Student: How does a binder grip a site that mixes charged side chains and loop backbone with aromatic and aliphatic patches? The target is a glyoxalase-like domain-containing protein, and the design is a 94-residue minibinder.

Target sequence: MDWALSVNAITFDCHNSGELARFWGAALDYKVTAEENKAIETPSDAHSSRLMFLKVPEDKTVKNRVHLDLRPSDTSRYAEVDSLIGLGAQKVADFNEHSWTWTVLSDPEGNEFCVEQPIDPLMA

Starting binder: GKLIKEIKLKEENGKKYVFLFLDYFDGNKKLFFLAAKFEQKENGKYKMIDMEVYYKKSKEETLKKYLRLLEIFKSLSKIELTLEELKEILKNIN

The predicted pose of the binder on its target:
Amino acid sequence: MDWALSVNAITFDCHNSGELARFWGAALDYKVTAEENKAIETPSDAHSSRLMFLKVPEDKTVKNRVHLDLRPSDTSRYAEVDSLIGLGAQKVADFNEHSWTWTVLSDPEGNEFCVEQPIDPLMA
Amino acid sequence: GKLIKEIKLKEENGKKYVFLFLDYFDGNKKLFFLAAKFEQKENGKYKMIDMEVYYKKSKEETLKKYLRLLEIFKSLSKIELTLEELKEILKNIN
Repeated sequence: MDWALSVNAITFDCHNSGELARFWGAALDYKVTAEENKAIETPSDAHSSRLMFLKVPEDKTVKNRVHLDLRPSDTSRYAEVDSLIGLGAQKVADFNEHSWTWTVLSDPEGNEFCVEQPIDPLMA
Repeated sequence: GKLIKEIKLKEENGKKYVFLFLDYFDGNKKLFFLAAKFEQKENGKYKMIDMEVYYKKSKEETLKKYLRLLEIFKSLSKIELTLEELKEILKNIN
């Protein structure tokens, strides 16, 4: 590997690092290590980046310009969206473009993210 | 293995939807699923607008079952059905 840098974590600035980390830990089945103003989430698989949640005083005022795109592994997008809503996410909209479908949601602090259709291994 | 079958009705933004779910397990391990979203048309019948499927590499017998169920869902995607017809079809899937 010739790269000097790698993605160590995807970091969320947030108001309540513990609560937001609890949401994402449940959503992704990540192991959560939380402190008063910081939480770190470690993926169960070796290929995913960690998440970090850092408490900051600033409010979110505009739509995020970076968001996570998530793919279900062994469930439908429909079932995952229902599960995420039960954890505290809000559904924003469903989209279907050129045979790709996805749902936009926001997390409990309003950060937008997508859940995409699963990829059938027989069709990949 | 055990096939779990589920139908859910939802209403969003004034539109009615039916979801069909098929989940196939070997013990606690899910080997495949098929799911379909149907939207109610003005005539009161439902048309499939989306289908999501997944097959985890398994025995030939399991693959055959998955492919048979996939063909059933593909056939459903070609027609409009009443809620009662959708319920009856799901009941009879094995």

Tutor: It has to cover nonpolar surface while finding partners for the polar groups it shields from water. The structures and binding changes here are computed, with no confirmation by measurement. Each variant makes substitutions in the best binder so far, the incumbent, and is compared with it.

Student: What about Phe21→Val in strand 2 with Tyr55→Arg in strand 4?

Tutor: Phe21 rests against target Tyr78, and Tyr55 against target Leu122. The pair is predicted to impair binding. No reliable complex emerges, perhaps because two aromatic contacts go at once.

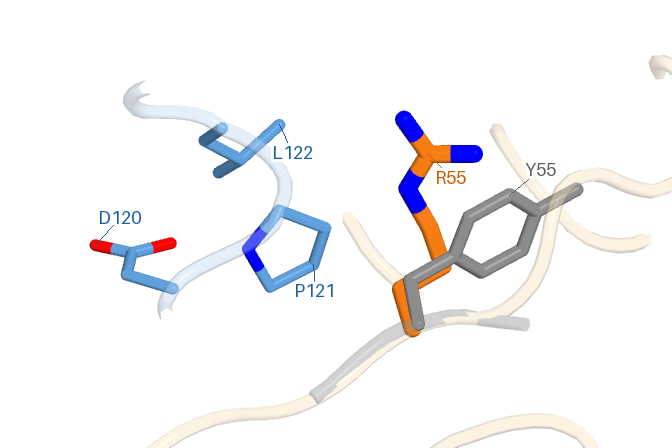
Tyr55→Arg is shown by target Asp120, Pro121 and Leu122, with the old side chain gray, the new one orange and target residues blue. In every panel, a dashed line is a polar contact in that particular model; the text counts only contacts that most of the models share.

Student: And Phe19→Tyr in strand 2 with Tyr54→Phe in strand 4?

Tutor: The originals touch target Tyr78 and Asp74, respectively. This variant is predicted to be neutral, so the incumbent stays. Both contacts persist, suggesting that neither hydroxyl matters much.

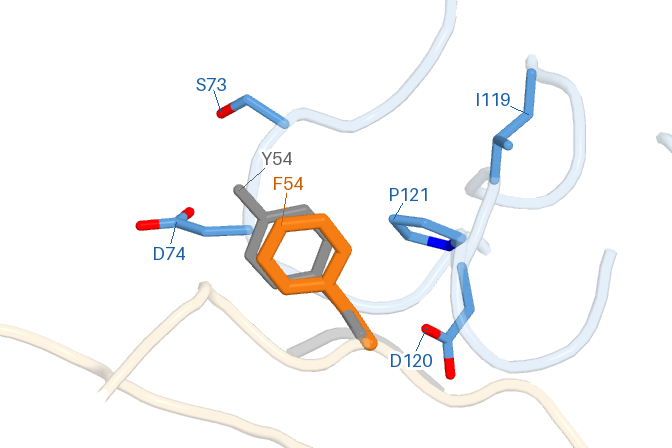
Tyr54→Phe is shown near target Ser73, Asp74 and Pro121.

Student: How do Ala35→Leu in strand 3 and Ile49→Leu in strand 4 fare?

Tutor: Ala35 lies against target Tyr78, while Ile49 only grazes target Asn96. The calculation strongly disfavors them and yields no dependable pose. Leucine may fit poorly beside Tyr78, though its effect isn't isolated.

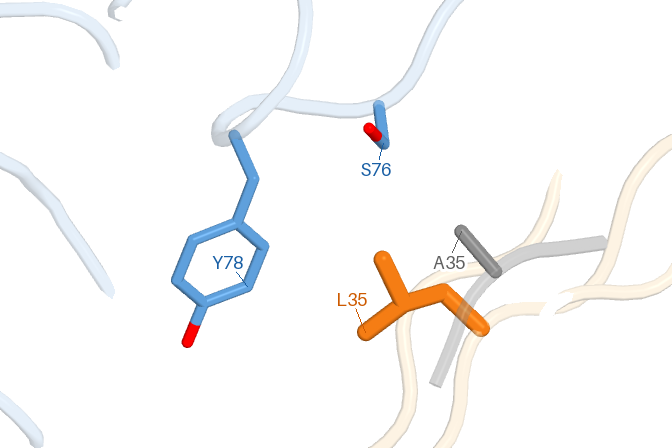
Ala35→Leu appears beside target Ser76 and Tyr78.

Student: What of Ile49→Tyr with Tyr55→Met?

Tutor: These alter the glancing contact with target Asn96 and the ring on target Leu122. They are predicted to be deleterious. The binder's placement is uncertain, but a second setback involving Tyr55 suggests its ring is useful.

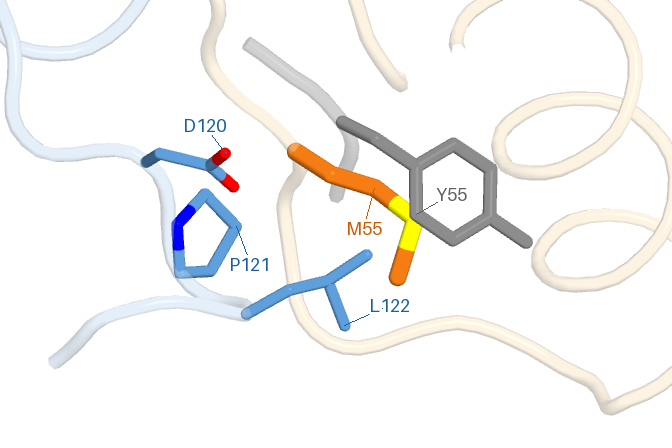
Tyr55→Met is drawn with target Asp120, Pro121 and Leu122.

Student: Suppose Phe21→Val comes with Lys30→Leu in strand 3?

Tutor: Phe21 meets target Tyr78, and Lys30 touches target Asp74 and hydrogen-bonds to its backbone. Binding is predicted to be greatly impaired, with no trustworthy complex. Leucine's side chain cannot donate that bond, which may contribute.

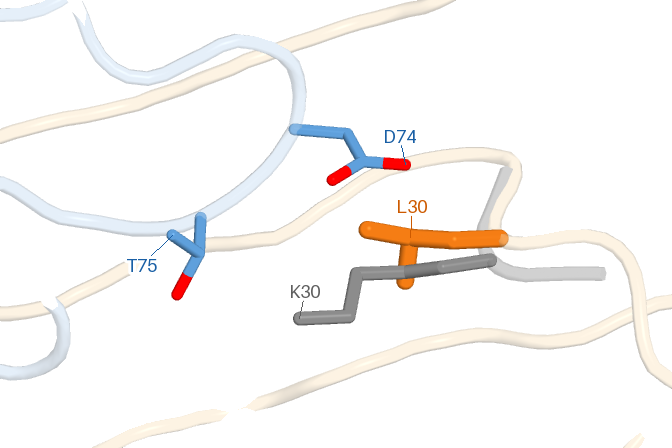
Lys30→Leu appears near target Asp74 and Thr75.

Student: And Phe21→Tyr with Tyr24→Phe, both in strand 2?

Tutor: Phe21 contacts target Tyr78, while Tyr24 has no consistent target partner. This is predicted to be beneficial, and the variant becomes the incumbent. Tyr21 keeps the ring contact, Phe24 stays off the target, and binder Glu12 now nestles against target Lys91. These small differences don't clearly explain the gain.

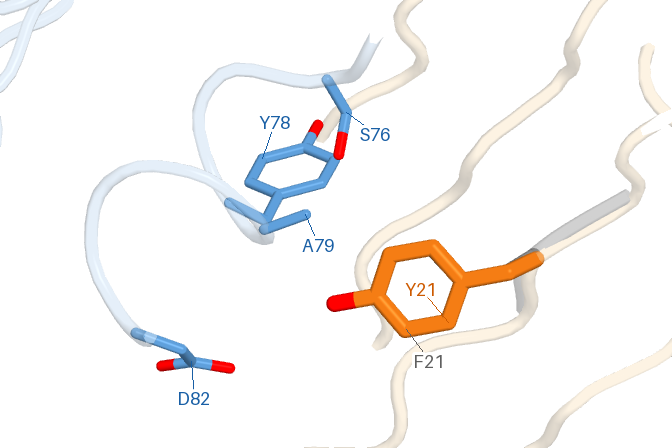
Phe21→Tyr is shown with target Ser76, Tyr78, Ala79 and Asp82.

Student: What happens with Asp50→Met and Tyr55→Gln in strand 4?

Tutor: Asp50 forms a salt bridge with target Arg77 and a hydrogen bond with target Tyr78. Tyr55 covers target Leu122 and makes a backbone hydrogen bond to target Asp120. The variant is predicted to be highly deleterious. Its pose is unresolved, plausibly because a charge pair and a ring are both removed.

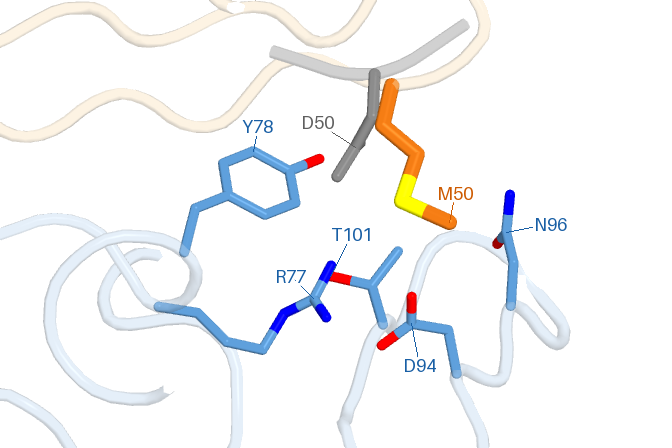
Asp50→Met is drawn near target Arg77, Tyr78 and Asp94.

Student: How about Tyr54→Lys with Ile72→Glu in helix 1?

Tutor: Tyr54 lies against target Asp74 and Pro121; Ile72 makes no lasting target contact. The calculation favors this variant, and both substitutions carry forward. Lys54 hydrogen-bonds to the backbone of target Ser73 and touches target Ile119 and Pro121, while binder Lys56 gains a salt bridge to target Asp74. Glu72 has no regular partner, so lysine is the likelier contributor, its flexible chain and positive tip perhaps suiting these acidic loops.

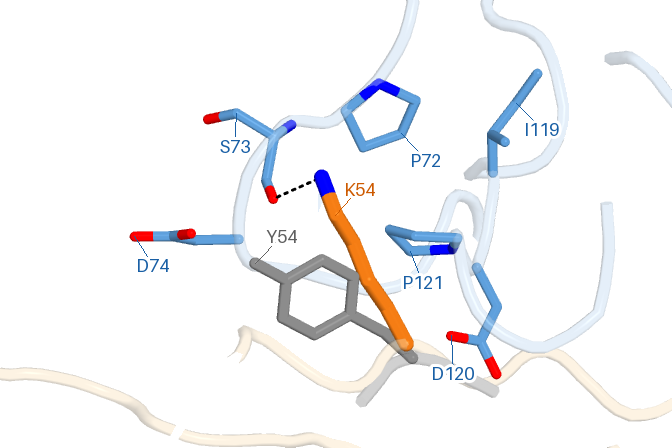
Tyr54→Lys appears among target Ser73, Asp74, Ile119 and Pro121.

Student: And Lys10→Ala in strand 1 with Ala35→Ser?

Tutor: Lys10 pairs with target Asp82, and Ala35 meets target Tyr78. Together the substitutions are predicted to impair binding severely. Ser35 still meets Tyr78, but Ala10 loses hold of the target, so the missing salt bridge is a likely cause.

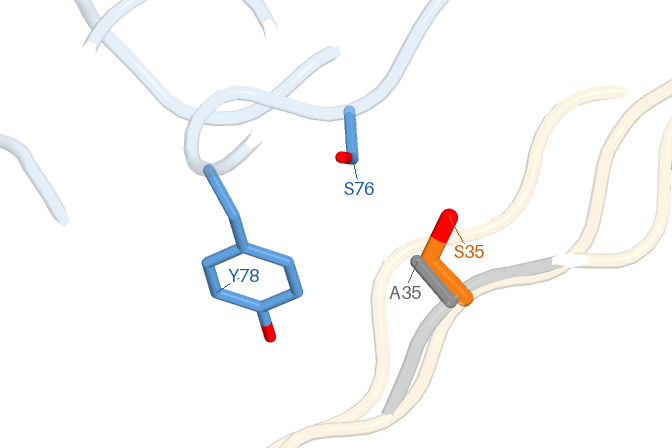
Ala35→Ser is shown beside target Ser76 and Tyr78.

Student: What about Glu12→Asp in strand 1 and Phe33→Ile in strand 3?

Tutor: Glu12 bridges to target Lys91, near the like charge of target Asp94. Phe33 spans target Asp74, Thr75, Ser76 and Pro118. The pair is disfavored by the calculation. Asp12 keeps the same charged neighbors, whereas Ile33 reaches only Thr75 and Ser76, suggesting that the ring's breadth matters.

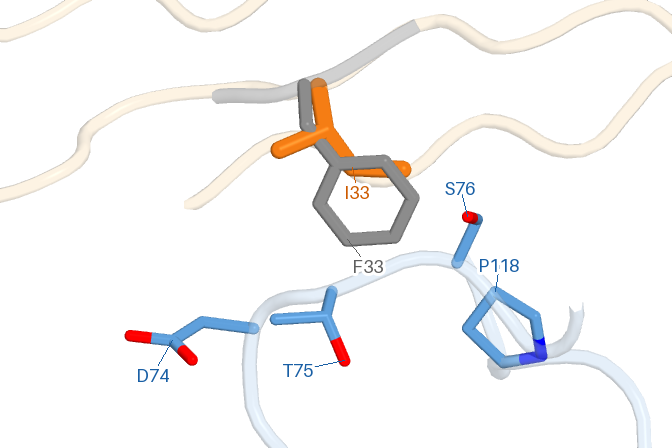
Phe33→Ile is drawn with target Asp74, Thr75, Ser76 and Pro118.

Student: How does Lys10→Tyr with Lys54→Leu compare?

Tutor: These lysines supply the bridge to target Asp82 and the bond to target Ser73. Replacing them is predicted to be very deleterious. Tyr10 merely brushes target Lys91, and Leu54 skims Ser73 and the target's Pro118 to Asp120 stretch. Losing both polar links probably explains it.

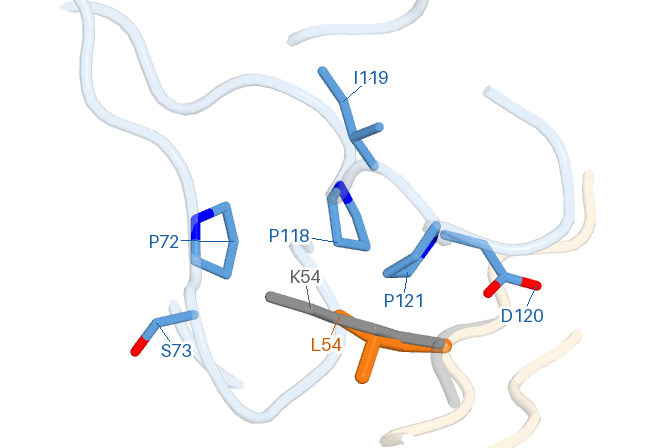
Lys54→Leu appears near target Ser73, Pro118, Ile119 and Asp120.

Student: And Phe33→Asp with Ala35→Val?

Tutor: Phe33 covers the target's Asp74 loop and Pro118, and Ala35 adjoins target Tyr78. The calculation heavily disfavors this variant and finds no convincing arrangement. Aspartate gives up the ring and may repel Asp74; valine's share is unclear.

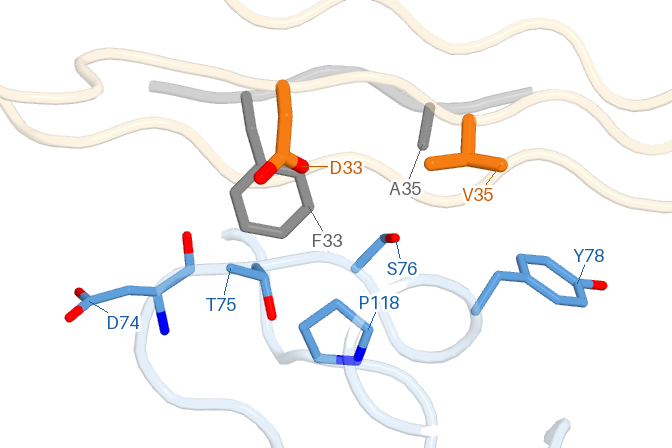
Phe33→Asp and Ala35→Val are shown with target Asp74, Tyr78 and Pro118.

Student: What of Ala35→Phe with Glu52→Lys in strand 4?

Tutor: Both originals touch target Tyr78. Glu52 also engages the charge and backbone of target Arg77 and lies along target Gln117 and Pro118. Binding is predicted to be sharply impaired. There is no reliable pose, but lysine would plausibly repel Arg77.

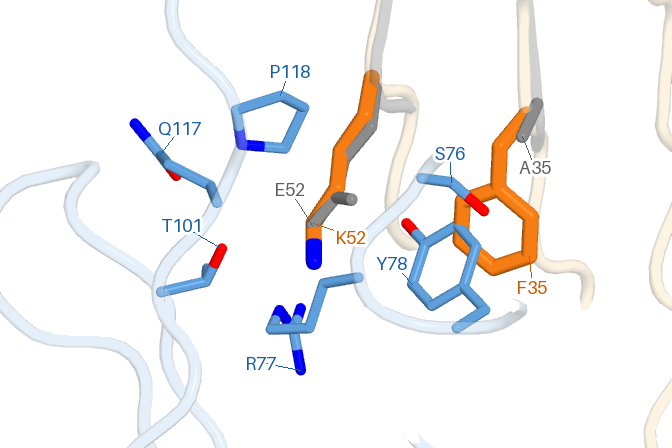
Glu52→Lys and Ala35→Phe are drawn near target Arg77, Tyr78 and Gln117.

Student: Suppose Asp50→Lys accompanies Glu52→Asp?

Tutor: Both original acids form salt bridges with target Arg77. The combination is predicted to be strongly deleterious, and its geometry remains unsettled. Reversing one charge while shortening the other side chain probably disrupts that pairing.

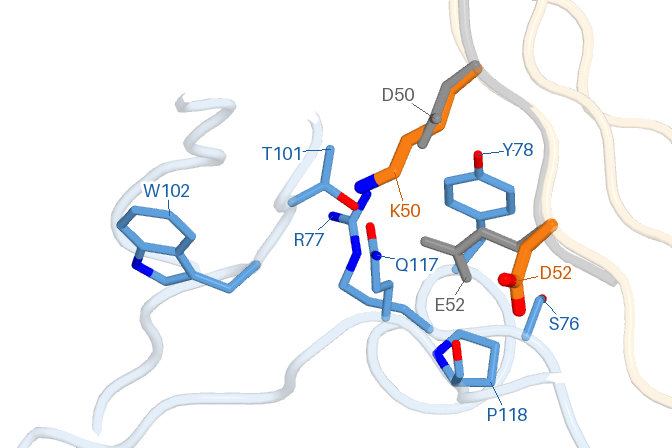
Glu52→Asp and Asp50→Lys appear with target Arg77, Tyr78 and Thr101.

Student: And Asp50→Gln with Lys54→His?

Tutor: Asp50 holds target Arg77 and Tyr78, while Lys54 bonds to target Ser73. The calculation disfavors these substitutions by a wide margin. Gln50 hydrogen-bonds to both old partners but loses the salt bridge. His54 bonds to the backbone of target Ile119 instead and still touches target Pro121. Hydrogen bonds apparently cannot replace charge at one or both positions.

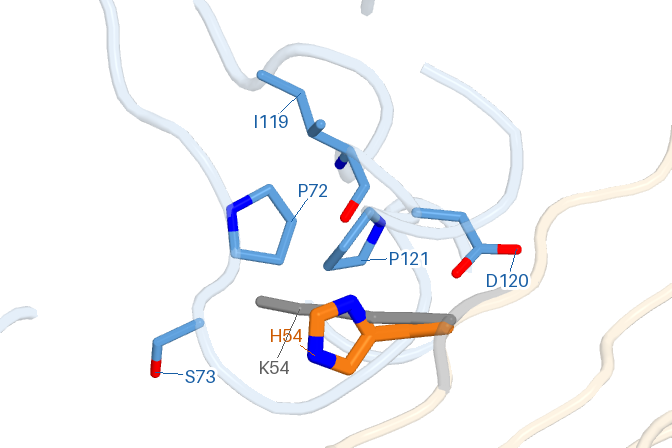
Lys54→His is shown by target Ser73, Ile119 and Pro121.

Student: What about Ala35→His with Val53→Tyr in strand 4?

Tutor: Ala35 contacts target Tyr78, and Val53 target Asp120. The pair is predicted to improve binding, giving a new incumbent. His35 touches target Tyr78 and Ser76, hydrogen-bonding to the serine. Tyr53 keeps Asp120 and adds target Met123, although binder Tyr21 leaves Tyr78. Either substitution could drive the gain, but position 35 evidently has room for a ring, perhaps best one that can hydrogen-bond.

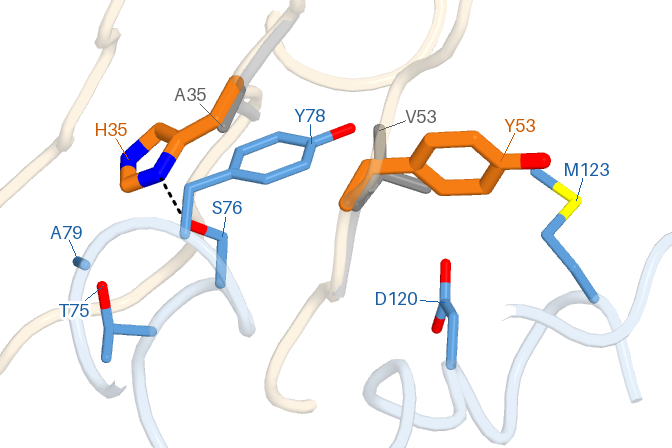
Ala35→His and Val53→Tyr are drawn with target Ser76, Tyr78, Asp120 and Met123.

Student: Which design is best overall?

Tutor: This incumbent, carrying Phe21→Tyr, Tyr24→Phe, Ala35→His, Val53→Tyr, Tyr54→Lys and Ile72→Glu. The calculation greatly favors it over the start and models its interface with confidence.

Its sequence is: GKLIKEIKLKEENGKKYVFLYLDFFDGNKKLFFLHAKFEQKENGKYKMIDMEYKYKKSKEETLKKYLRLLEEFKSLSKIELTLEELKEILKNIN

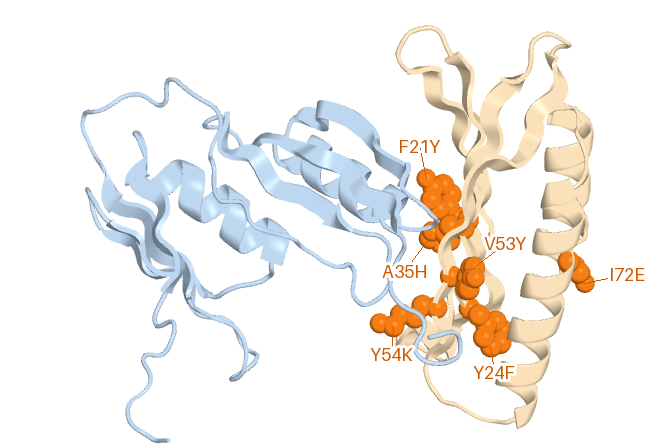
The final complex shows the target in pale blue and the binder in pale orange, with side chains that differ from the start as orange spheres.

Student: So what does this target want from a binder?

Tutor: The predictions favor a sheet that surrounds target Tyr78 and matches the nearby charges. That means binder acids at 50 and 52 for target Arg77, lysine at 10 for target Asp82, and lysines at 30 and 54 for the target's loop backbone. They also favor broad rings on the binder: Phe33 over the target's Asp74 loop, His35 by target Ser76, and Tyr53 and Tyr55 against target Met123 and Leu122.

They disfavor variants that remove or reverse those charges, give up the rings at 33 or 55, or put larger, purely nonpolar side chains at 35. Since the substitutions all come in pairs, each preference at a single position remains an inference.